# Side-chain requirements of a nanobody against a Theileria orientalis protein

A protein surface built mostly from strands offers a binder both backbone to pair with and side chains to accommodate. At this site on the ribosomal protein/NADH dehydrogenase domain-containing protein of Theileria orientalis, valines and phenylalanines lie among arginines and histidines, so a nanobody must cover nonpolar patches without leaving neighbouring polar groups unpartnered. The structures here are computed, and the effect of each mutation is inferred from those models, not measured.

Target sequence: MIHPRRLDRIIHASPLSLKYISKVTLRFSNENKLAKSFVRDYFPLMAHENPHIQFHNKCVENKPEHCVIHLEDGSSRVFNLRFYLYPQQLMQRILDLNDD

Starting nanobody: QVQLVESGGGLVQAGGSLRLSCAASGRTDSIQAMGWFRQAQGKEREFVATILWGFDETYYTNSVKGRFTISRDDATNTVYLQMNSLKPEDTAIYYCAAFKYFREISSRDPSSVDYWGQGTQVTVSS

Predicted starting complex, target first:
Amino acid sequence: MIHPRRLDRIIHASPLSLKYISKVTLRFSNENKLAKSFVRDYFPLMAHENPHIQFHNKCVENKPEHCVIHLEDGSSRVFNLRFYLYPQQLMQRILDLNDD
Amino acid sequence: QVQLVESGGGLVQAGGSLRLSCAASGRTDSIQAMGWFRQAQGKEREFVATILWGFDETYYTNSVKGRFTISRDDATNTVYLQMNSLKPEDTAIYYCAAFKYFREISSRDPSSVDYWGQGTQVTVSS
């Protein structure tokens, strides 16, 4: 696993190319620090140079917490947020979808 | 242990409609998502639609968007697939699927499904 601060420097050094993504949806509780940090820090970074992406987030309680990536080919990936400790890990998985 | 019971399949003319139902029973409080996959003759089982435990979170494969609607009834643990404007290409065995506990669900990989129904045949004549 790349150290979170090093991953942040790599990602911020150049615009992200996310042409394969059409929509990002996050559903999380107010206590979920990872999800709140991901929305605050990564949604703007992903939206930069990618005006085609629609972003949605919804604060919920007592419900499963997910990140859903909708791909341009109509497929999707649903990530269970409970298995992520750092938002950089989630971002890395989303970037990895380009090679799928 | 979860059991999935499907109904509503059959023969319909192109442009017609069908509504599939899938009732979940057993230890259903562990289910975090349910959905539908289909398998046409000679093809791999493919994703159709998924609904997460949360009414407003539904996902569809592109070929059915705008024609199919997935919904659920929380009181009965039943998931529905309303299929409108059916085409011969929609002909397949439709399988109900449930996801008990997951790290990731991929619309292209049915290996993440924990429970399957027996399947119900949908045949769309031209």

Numbering is sequential along each chain and follows no antibody scheme. All mutations are in the binder. Each variant is built on, and compared with, the reference: the best design up to that point.

## CDR1 and the CDR3 strand

The variant Q32Y, S106L, S107T is predicted to bind worse than the starting design. Binder Gln32 only grazes target Pro64 and His66, whereas binder Ser106 hydrogen-bonds to target Arg77 and binder Ser107 pairs with the backbone of target Ser76. The variant cannot be placed reliably, so its new contacts are unknown.

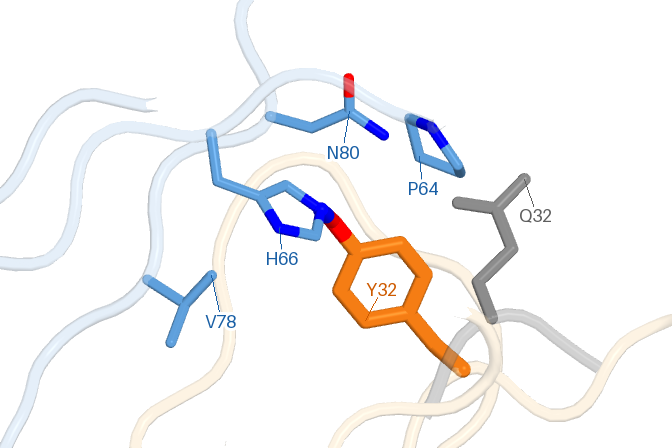
Q32Y near target Pro64, His66, Val78 and Asn80, with the old side chain gray, the new one orange and target residues blue. These views use one predicted model apiece and draw its polar contacts as dashes; some don't hold up in repeat predictions, and the text doesn't count them.

Without the CDR1 mutation, S106L and S107T also rank worse, again with no dependable binding mode. Tyr32 is therefore not needed for the decline. Leucine gives up the hydroxyl that bonds to target Arg77, and threonine adds a branch beside the paired backbone, but their effects are not separated.

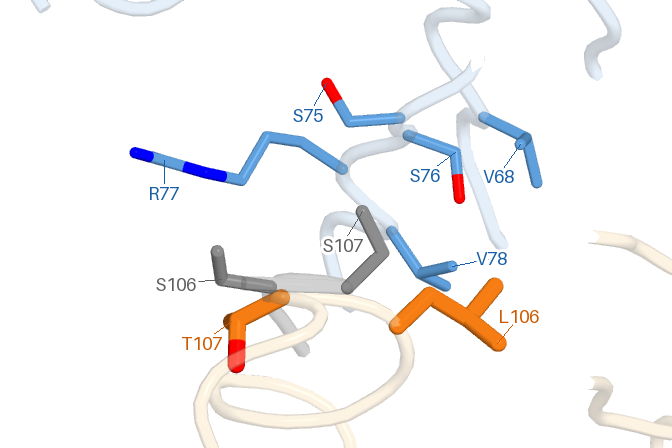
S106L and S107T, laid onto the earlier pose, near target Ser75, Ser76, Arg77 and Val78.

## CDR2 and CDR3 across the target strands

E57F with T58I is expected to give a weaker binder. Binder Glu57 forms a salt bridge with target Arg27, which phenylalanine cannot replace, while binder Thr58 has no consistent partner. Loss of the charge pair is a plausible cause, though the variant's position on the target is uncertain.

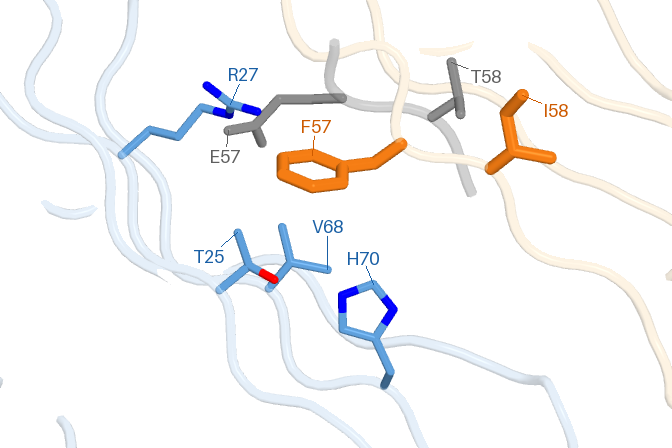
E57F and T58I with target Thr25, Arg27, Val68 and His70.

The pair W53V, S106Q ranks worse. Binder Trp53 rests against target Pro64, and valine offers much less surface for that contact. Glutamine can still hydrogen-bond, but its extra length may not suit the spacing between binder Ser106 and target Arg77. No trustworthy complex emerges to test either idea.

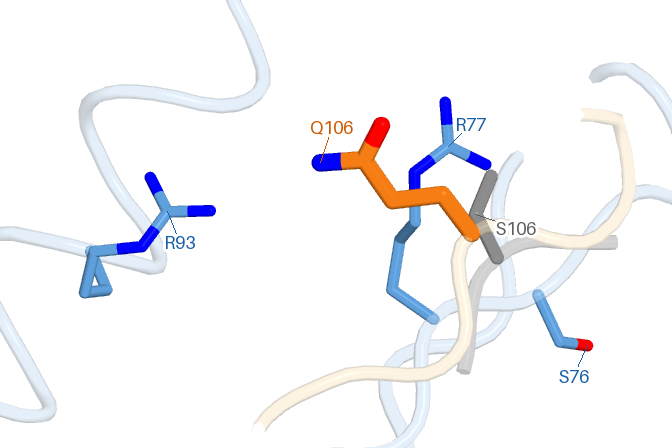
S106Q with target Ser76, Arg77 and Arg93.

Predicted binding is also worse for Y59W, Y101W and S107E. In the reference, binder Tyr59 covers target Val68, His70 and Val78, and binder Tyr101 meets target Arg82 and Phe83. Both rings grow, and a charge replaces the small serine beside target Ser76. Crowding is possible, but the variant's placement is unresolved.

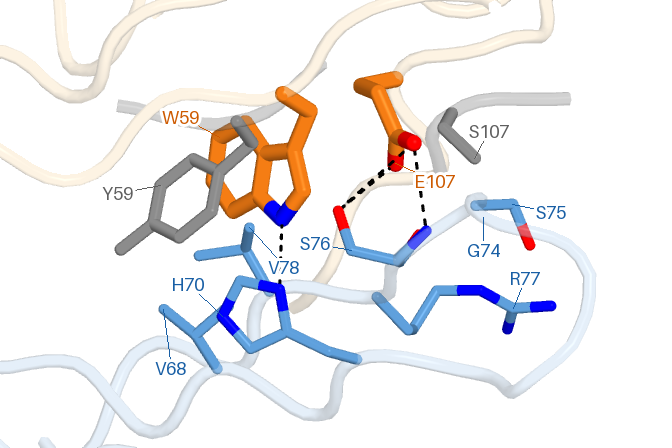
Y59W and S107E near target Val68, His70, Ser75, Ser76 and Val78.

A variant carrying E57R and Y101F ranks worse and has no settled pose. Arginine puts a positive charge where binder Glu57 pairs with target Arg27, so repulsion is a reasonable inference. The simultaneous loss of a hydroxyl near target Arg82 may also contribute.

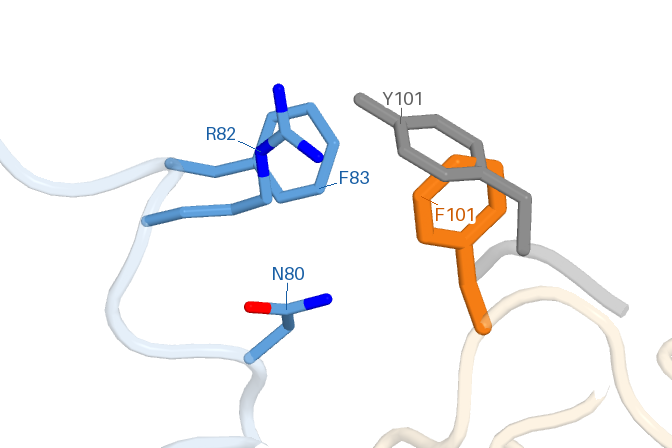
Y101F, laid onto the earlier pose, with target Asn80, Arg82 and Phe83.

E57D, Y59N and S107T together are predicted to bind better and become the reference. The shorter binder Asp57 keeps the salt bridge to target Arg27. Binder Asn59 trades the tyrosine's packing for hydrogen bonds to target His70 and Ser76, and binder Thr107 preserves the backbone pairing with that serine. Elsewhere, framework Phe47 gains contact with target Ser75, while binder Phe102 loses its hold on target Asn80. A compact amide may suit this polar patch, although no single mutation can be credited.

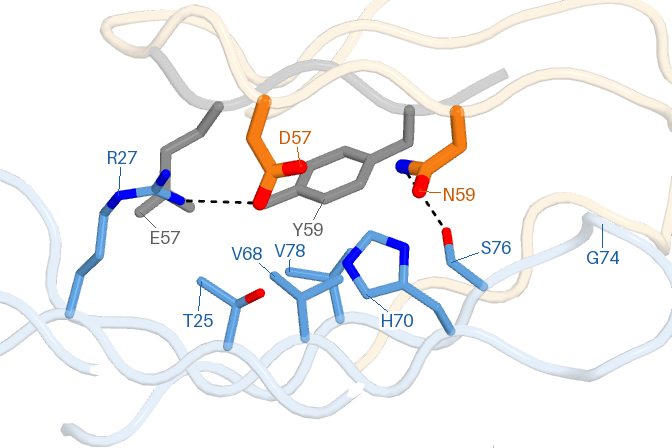
Y59N and E57D with target Arg27, Val68, His70, Ser76 and Val78.

## The target segment from Asp73 to Asn80

The combination F102Y, T107E, R108S is expected to be a weaker binder than the new reference. Binder Tyr102 is as loosely engaged as the phenylalanine, and binder Glu107 keeps the backbone pairing while reaching target Val78. Binder Ser108 touches target Ser75 but cannot replace the arginine's salt bridge to target Asp73. The links from binder Glu104 to target Arg77 and from binder Asn59 to target His70 also disappear. These losses appear to outweigh gains such as new CDR2 packing on target His66.

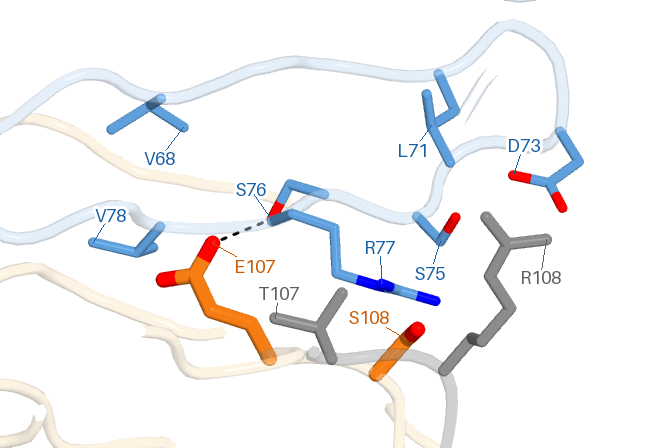
T107E and R108S near target Asp73, Ser75, Ser76, Arg77 and Val78.

F102L, E104G and T107N rank far worse, with no reliable complex. Binder Glu104 bridges target Arg77 and Arg93 and lies against target Phe79. Glycine removes that whole side chain and makes the backbone more flexible. This is the likeliest liability, though the other mutations may add to it.

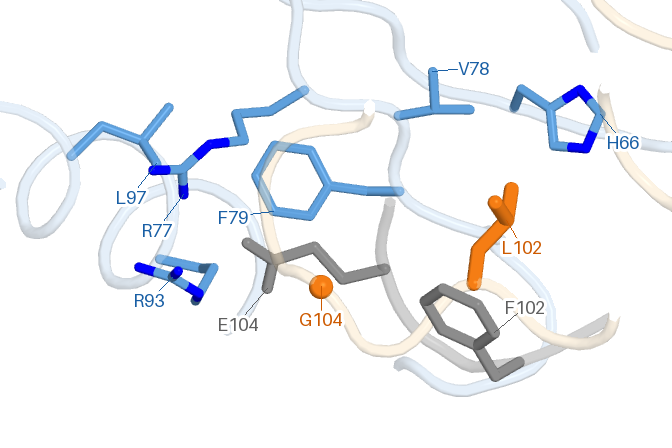
E104G and F102L, laid onto the earlier pose, near target His66, Arg77, Phe79 and Arg93.

With L52Q, N59R and T107K, the design is predicted to bind far worse. A polar side chain replaces binder Leu52 against target Val78, and long cations replace the compact residues that bond to target His70 and Ser76. Added positive charge may be unwelcome near the target's arginines, but the variant's pose is too uncertain to confirm this.

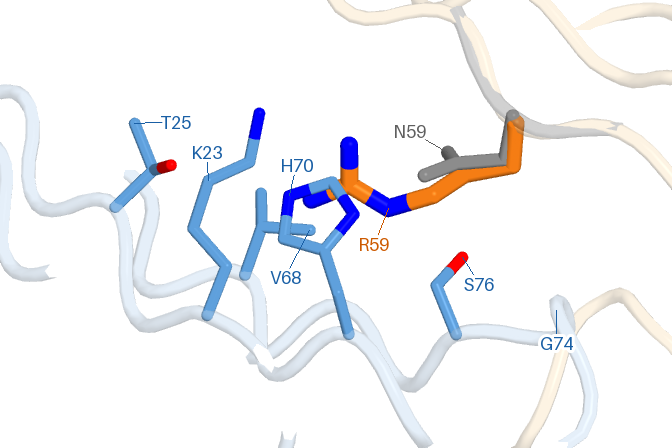
N59R, laid onto the earlier pose, near target Lys23, Thr25, His70 and Ser76.

E104V with S106E likewise ranks far worse and lacks a credible pose. Valine cannot form the salt bridges to target Arg77 and Arg93. An acid at binder position 106, also beside target Arg77, does not compensate, which suggests that the placement of the charge matters.

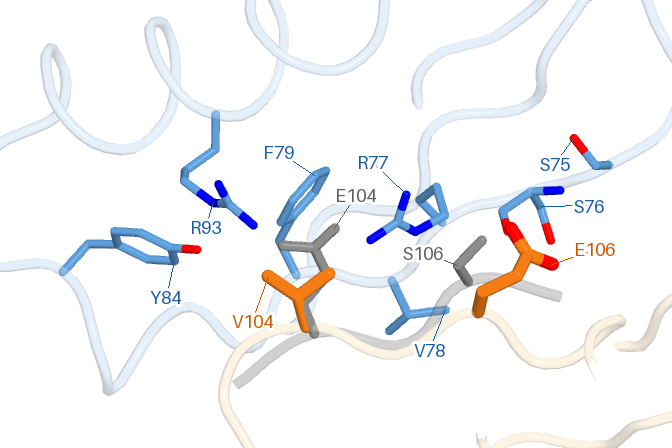
E104V and S106E near target Arg77, Phe79, Tyr84 and Arg93.

## Contacts around target Arg27, His70 and Arg82

The variant D57E, N59Y, Y101F is predicted to bind worse. It restores the starting CDR2, removing the amide that bonds to target His70 and Ser76. It also deletes the hydroxyl of binder Tyr101, which in this reference hydrogen-bonds to target Asn80 and Arg82. Either loss could matter, and the replacement contacts cannot be established.

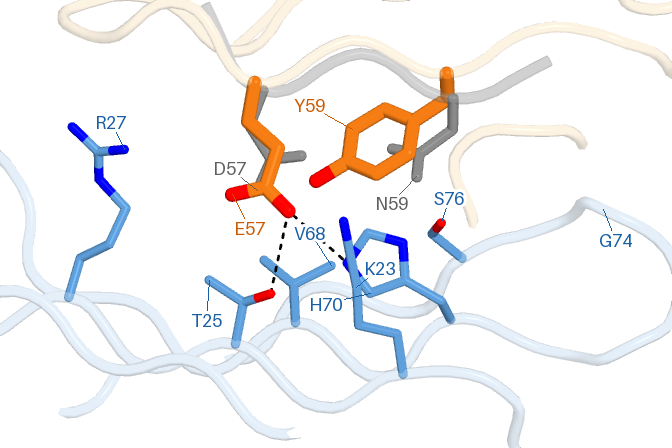
N59Y and D57E near target Arg27, Val68, His70 and Ser76.

Polar substitutions at the same positions, D57H, N59Q and Y101Q, also rank worse without a well-defined complex. Histidine lacks the negative charge that pairs with target Arg27, glutamine lengthens the amide facing target His70, and the ring against target Arg82 is gone. Polarity alone appears insufficient.

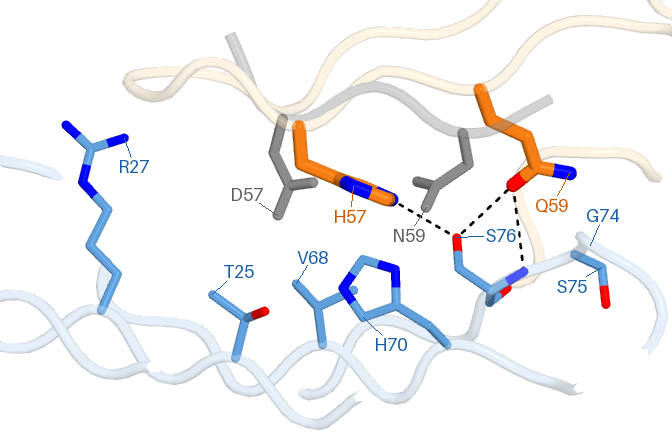
D57H and N59Q near target Arg27, His70, Ser75 and Ser76.

## Around target Arg77 and Val78

D29S with S106L is expected to be a far stronger binder, and both mutations are carried forward. Binder position 29 makes no steady contact before or after. Binder Leu106 loses the serine's hydrogen bond but packs against target Arg77, plausibly along its nonpolar stem. Binder Glu104 now packs on that arginine too, and binder Phe102 regains contact with target Val78 and its backbone bond to target Asn80. S106L also occurs in earlier variants that rank worse, so the gain may depend on the revised CDR2 or on D29S.

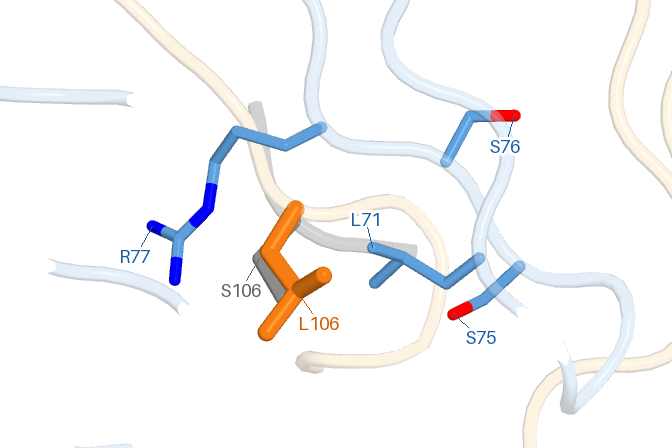
S106L with target Leu71, Ser75, Ser76 and Arg77.

L52W, F55L and D57L rank far worse than this reference. Binder Trp52 still meets target Val78, while binder position 55 moves from target Lys63 to Arg27 and His66. Binder Leu57 touches target Val68 but has no salt bridge. Binder Asn59 loses target His70, and binder Phe102 loses target Val78 and Asn80. The new nonpolar contacts seem a poor exchange for these interactions.

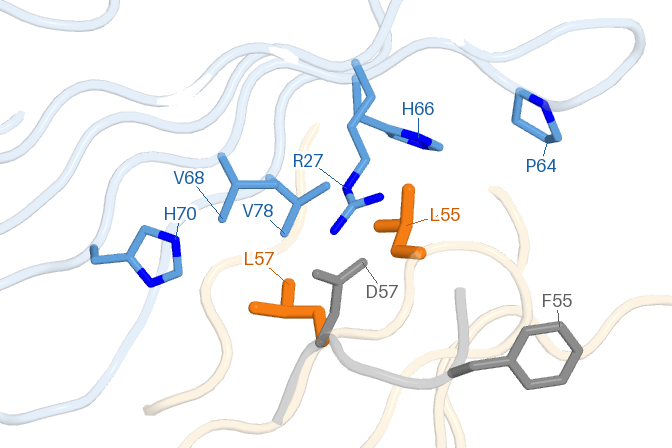
F55L and D57L, with the old binder laid onto the new pose, near target Arg27, His66 and Val68.

Far worse binding is predicted for N59Y, L106S and T107V, which leave the binding mode undetermined. The variant gives up the amide that bonds to target His70 and Ser76, and the leucine against target Arg77. Valine matches threonine's shape but lacks its hydroxyl. The result fits a preference for the reference residues without isolating any of them.

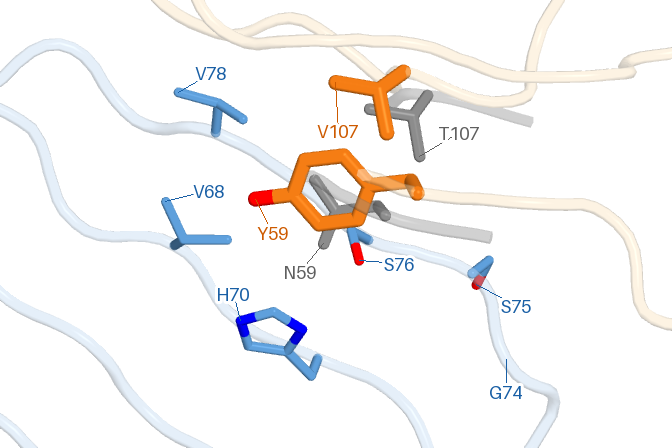
N59Y and T107V near target Val68, His70, Ser76 and Val78.

The set L52N, G54N, R103I ranks far worse and is not placed with confidence. Asparagine is a poor substitute for binder Leu52 against target Val78, and replacing binder Gly54 may restrict the CDR2 turn. Binder Arg103 pairs with the backbone of target Asn80 and leans on target Phe83, an arrangement that a shorter, branched residue might disturb.

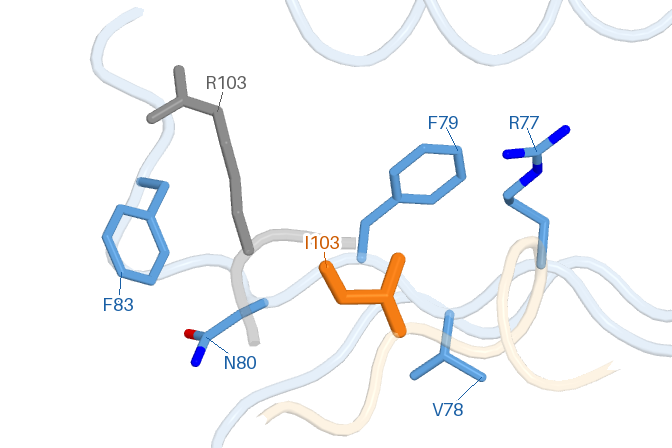
R103I, laid onto the earlier pose, near target Phe79, Asn80 and Phe83.

G54Q, D56Y and E104W are expected to make a far weaker binder, with no dependable pose. The variant removes both binder Asp56, which forms a salt bridge with target Lys58, and the acid that bridges target Arg77 and Arg93. Small, branched and aromatic replacements of binder Glu104 all accompany large declines, pointing to its charge, though none is tested alone.

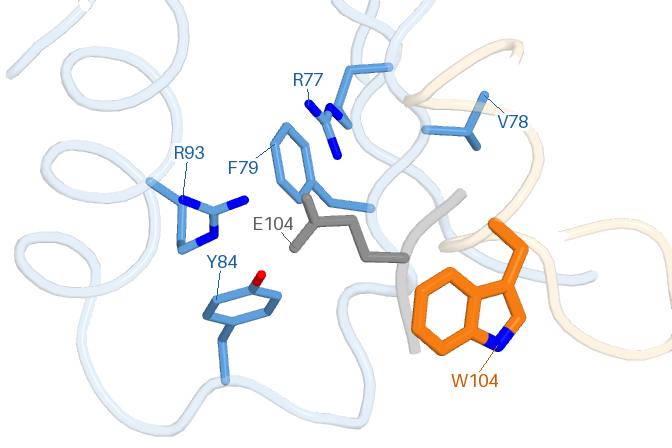
E104W, laid onto the earlier pose, near target Arg77, Phe79, Tyr84 and Arg93.

## Positions outside the contact surface

A33L, F99R and S112E are predicted to bind better and are retained. None of these positions touches the target consistently, before or after mutation. Binder Phe47 gains contact with target Gly74, and binder Phe55 with target Pro64. An indirect effect on loop shape is possible, but the contacts do not explain how it arises.

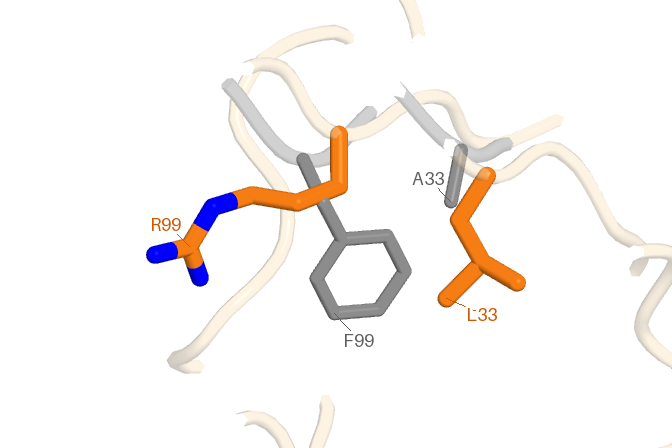
A33L and F99R, with no target residue close enough to be drawn.

## What the target favors

This last variant is the best overall, ranking far better than the start with a confidently modelled interface. It carries D29S, A33L, E57D, Y59N, F99R, S106L, S107T and S112E.

Final nanobody: QVQLVESGGGLVQAGGSLRLSCAASGRTSSIQLMGWFRQAQGKEREFVATILWGFDDTNYTNSVKGRFTISRDDATNTVYLQMNSLKPEDTAIYYCAARKYFREILTRDPSEVDYWGQGTQVTVSS

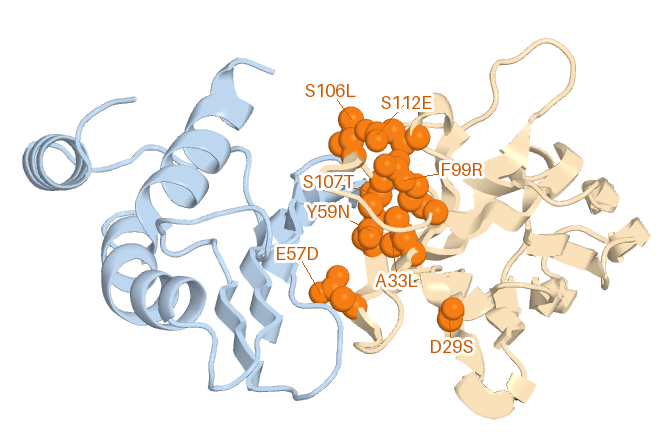
The whole final complex, with the target pale blue, the binder pale orange and side chains that differ from the start as orange spheres.

The predictions favor a CDR3 that runs along the target strand, with binder Arg103, Ile105 and Thr107 pairing with the backbone of target Asn80, Val78 and Ser76, respectively. They favor glutamate at binder position 104 for target Arg77 and Arg93, and arginine at 108 for target Asp73. Nonpolar cover comes from binder Leu52, Phe102 and Ile105 on target Val78, binder Phe55 around target Pro64 and, in this background, binder Leu106 on target Arg77.

In CDR2, the models favor the compact polar pair Asp57 and Asn59, although their roles shift. In the final complex, binder Asp57 packs on target Val68 and bonds to target His70 instead of bridging to target Arg27, and binder Asn59 is no longer among the main contacts. The binder's framework contributes Phe47 against target Gly74 and Ser75, and Asn62 against the backbone of target Glu72 and Asp73.

The predictions disfavor removing the acid at binder position 57 or 104, placing long or bulky residues at 59, and making 52 polar. Because every variant combines mutations, these preferences are inferences, and each may depend on the surrounding sequence.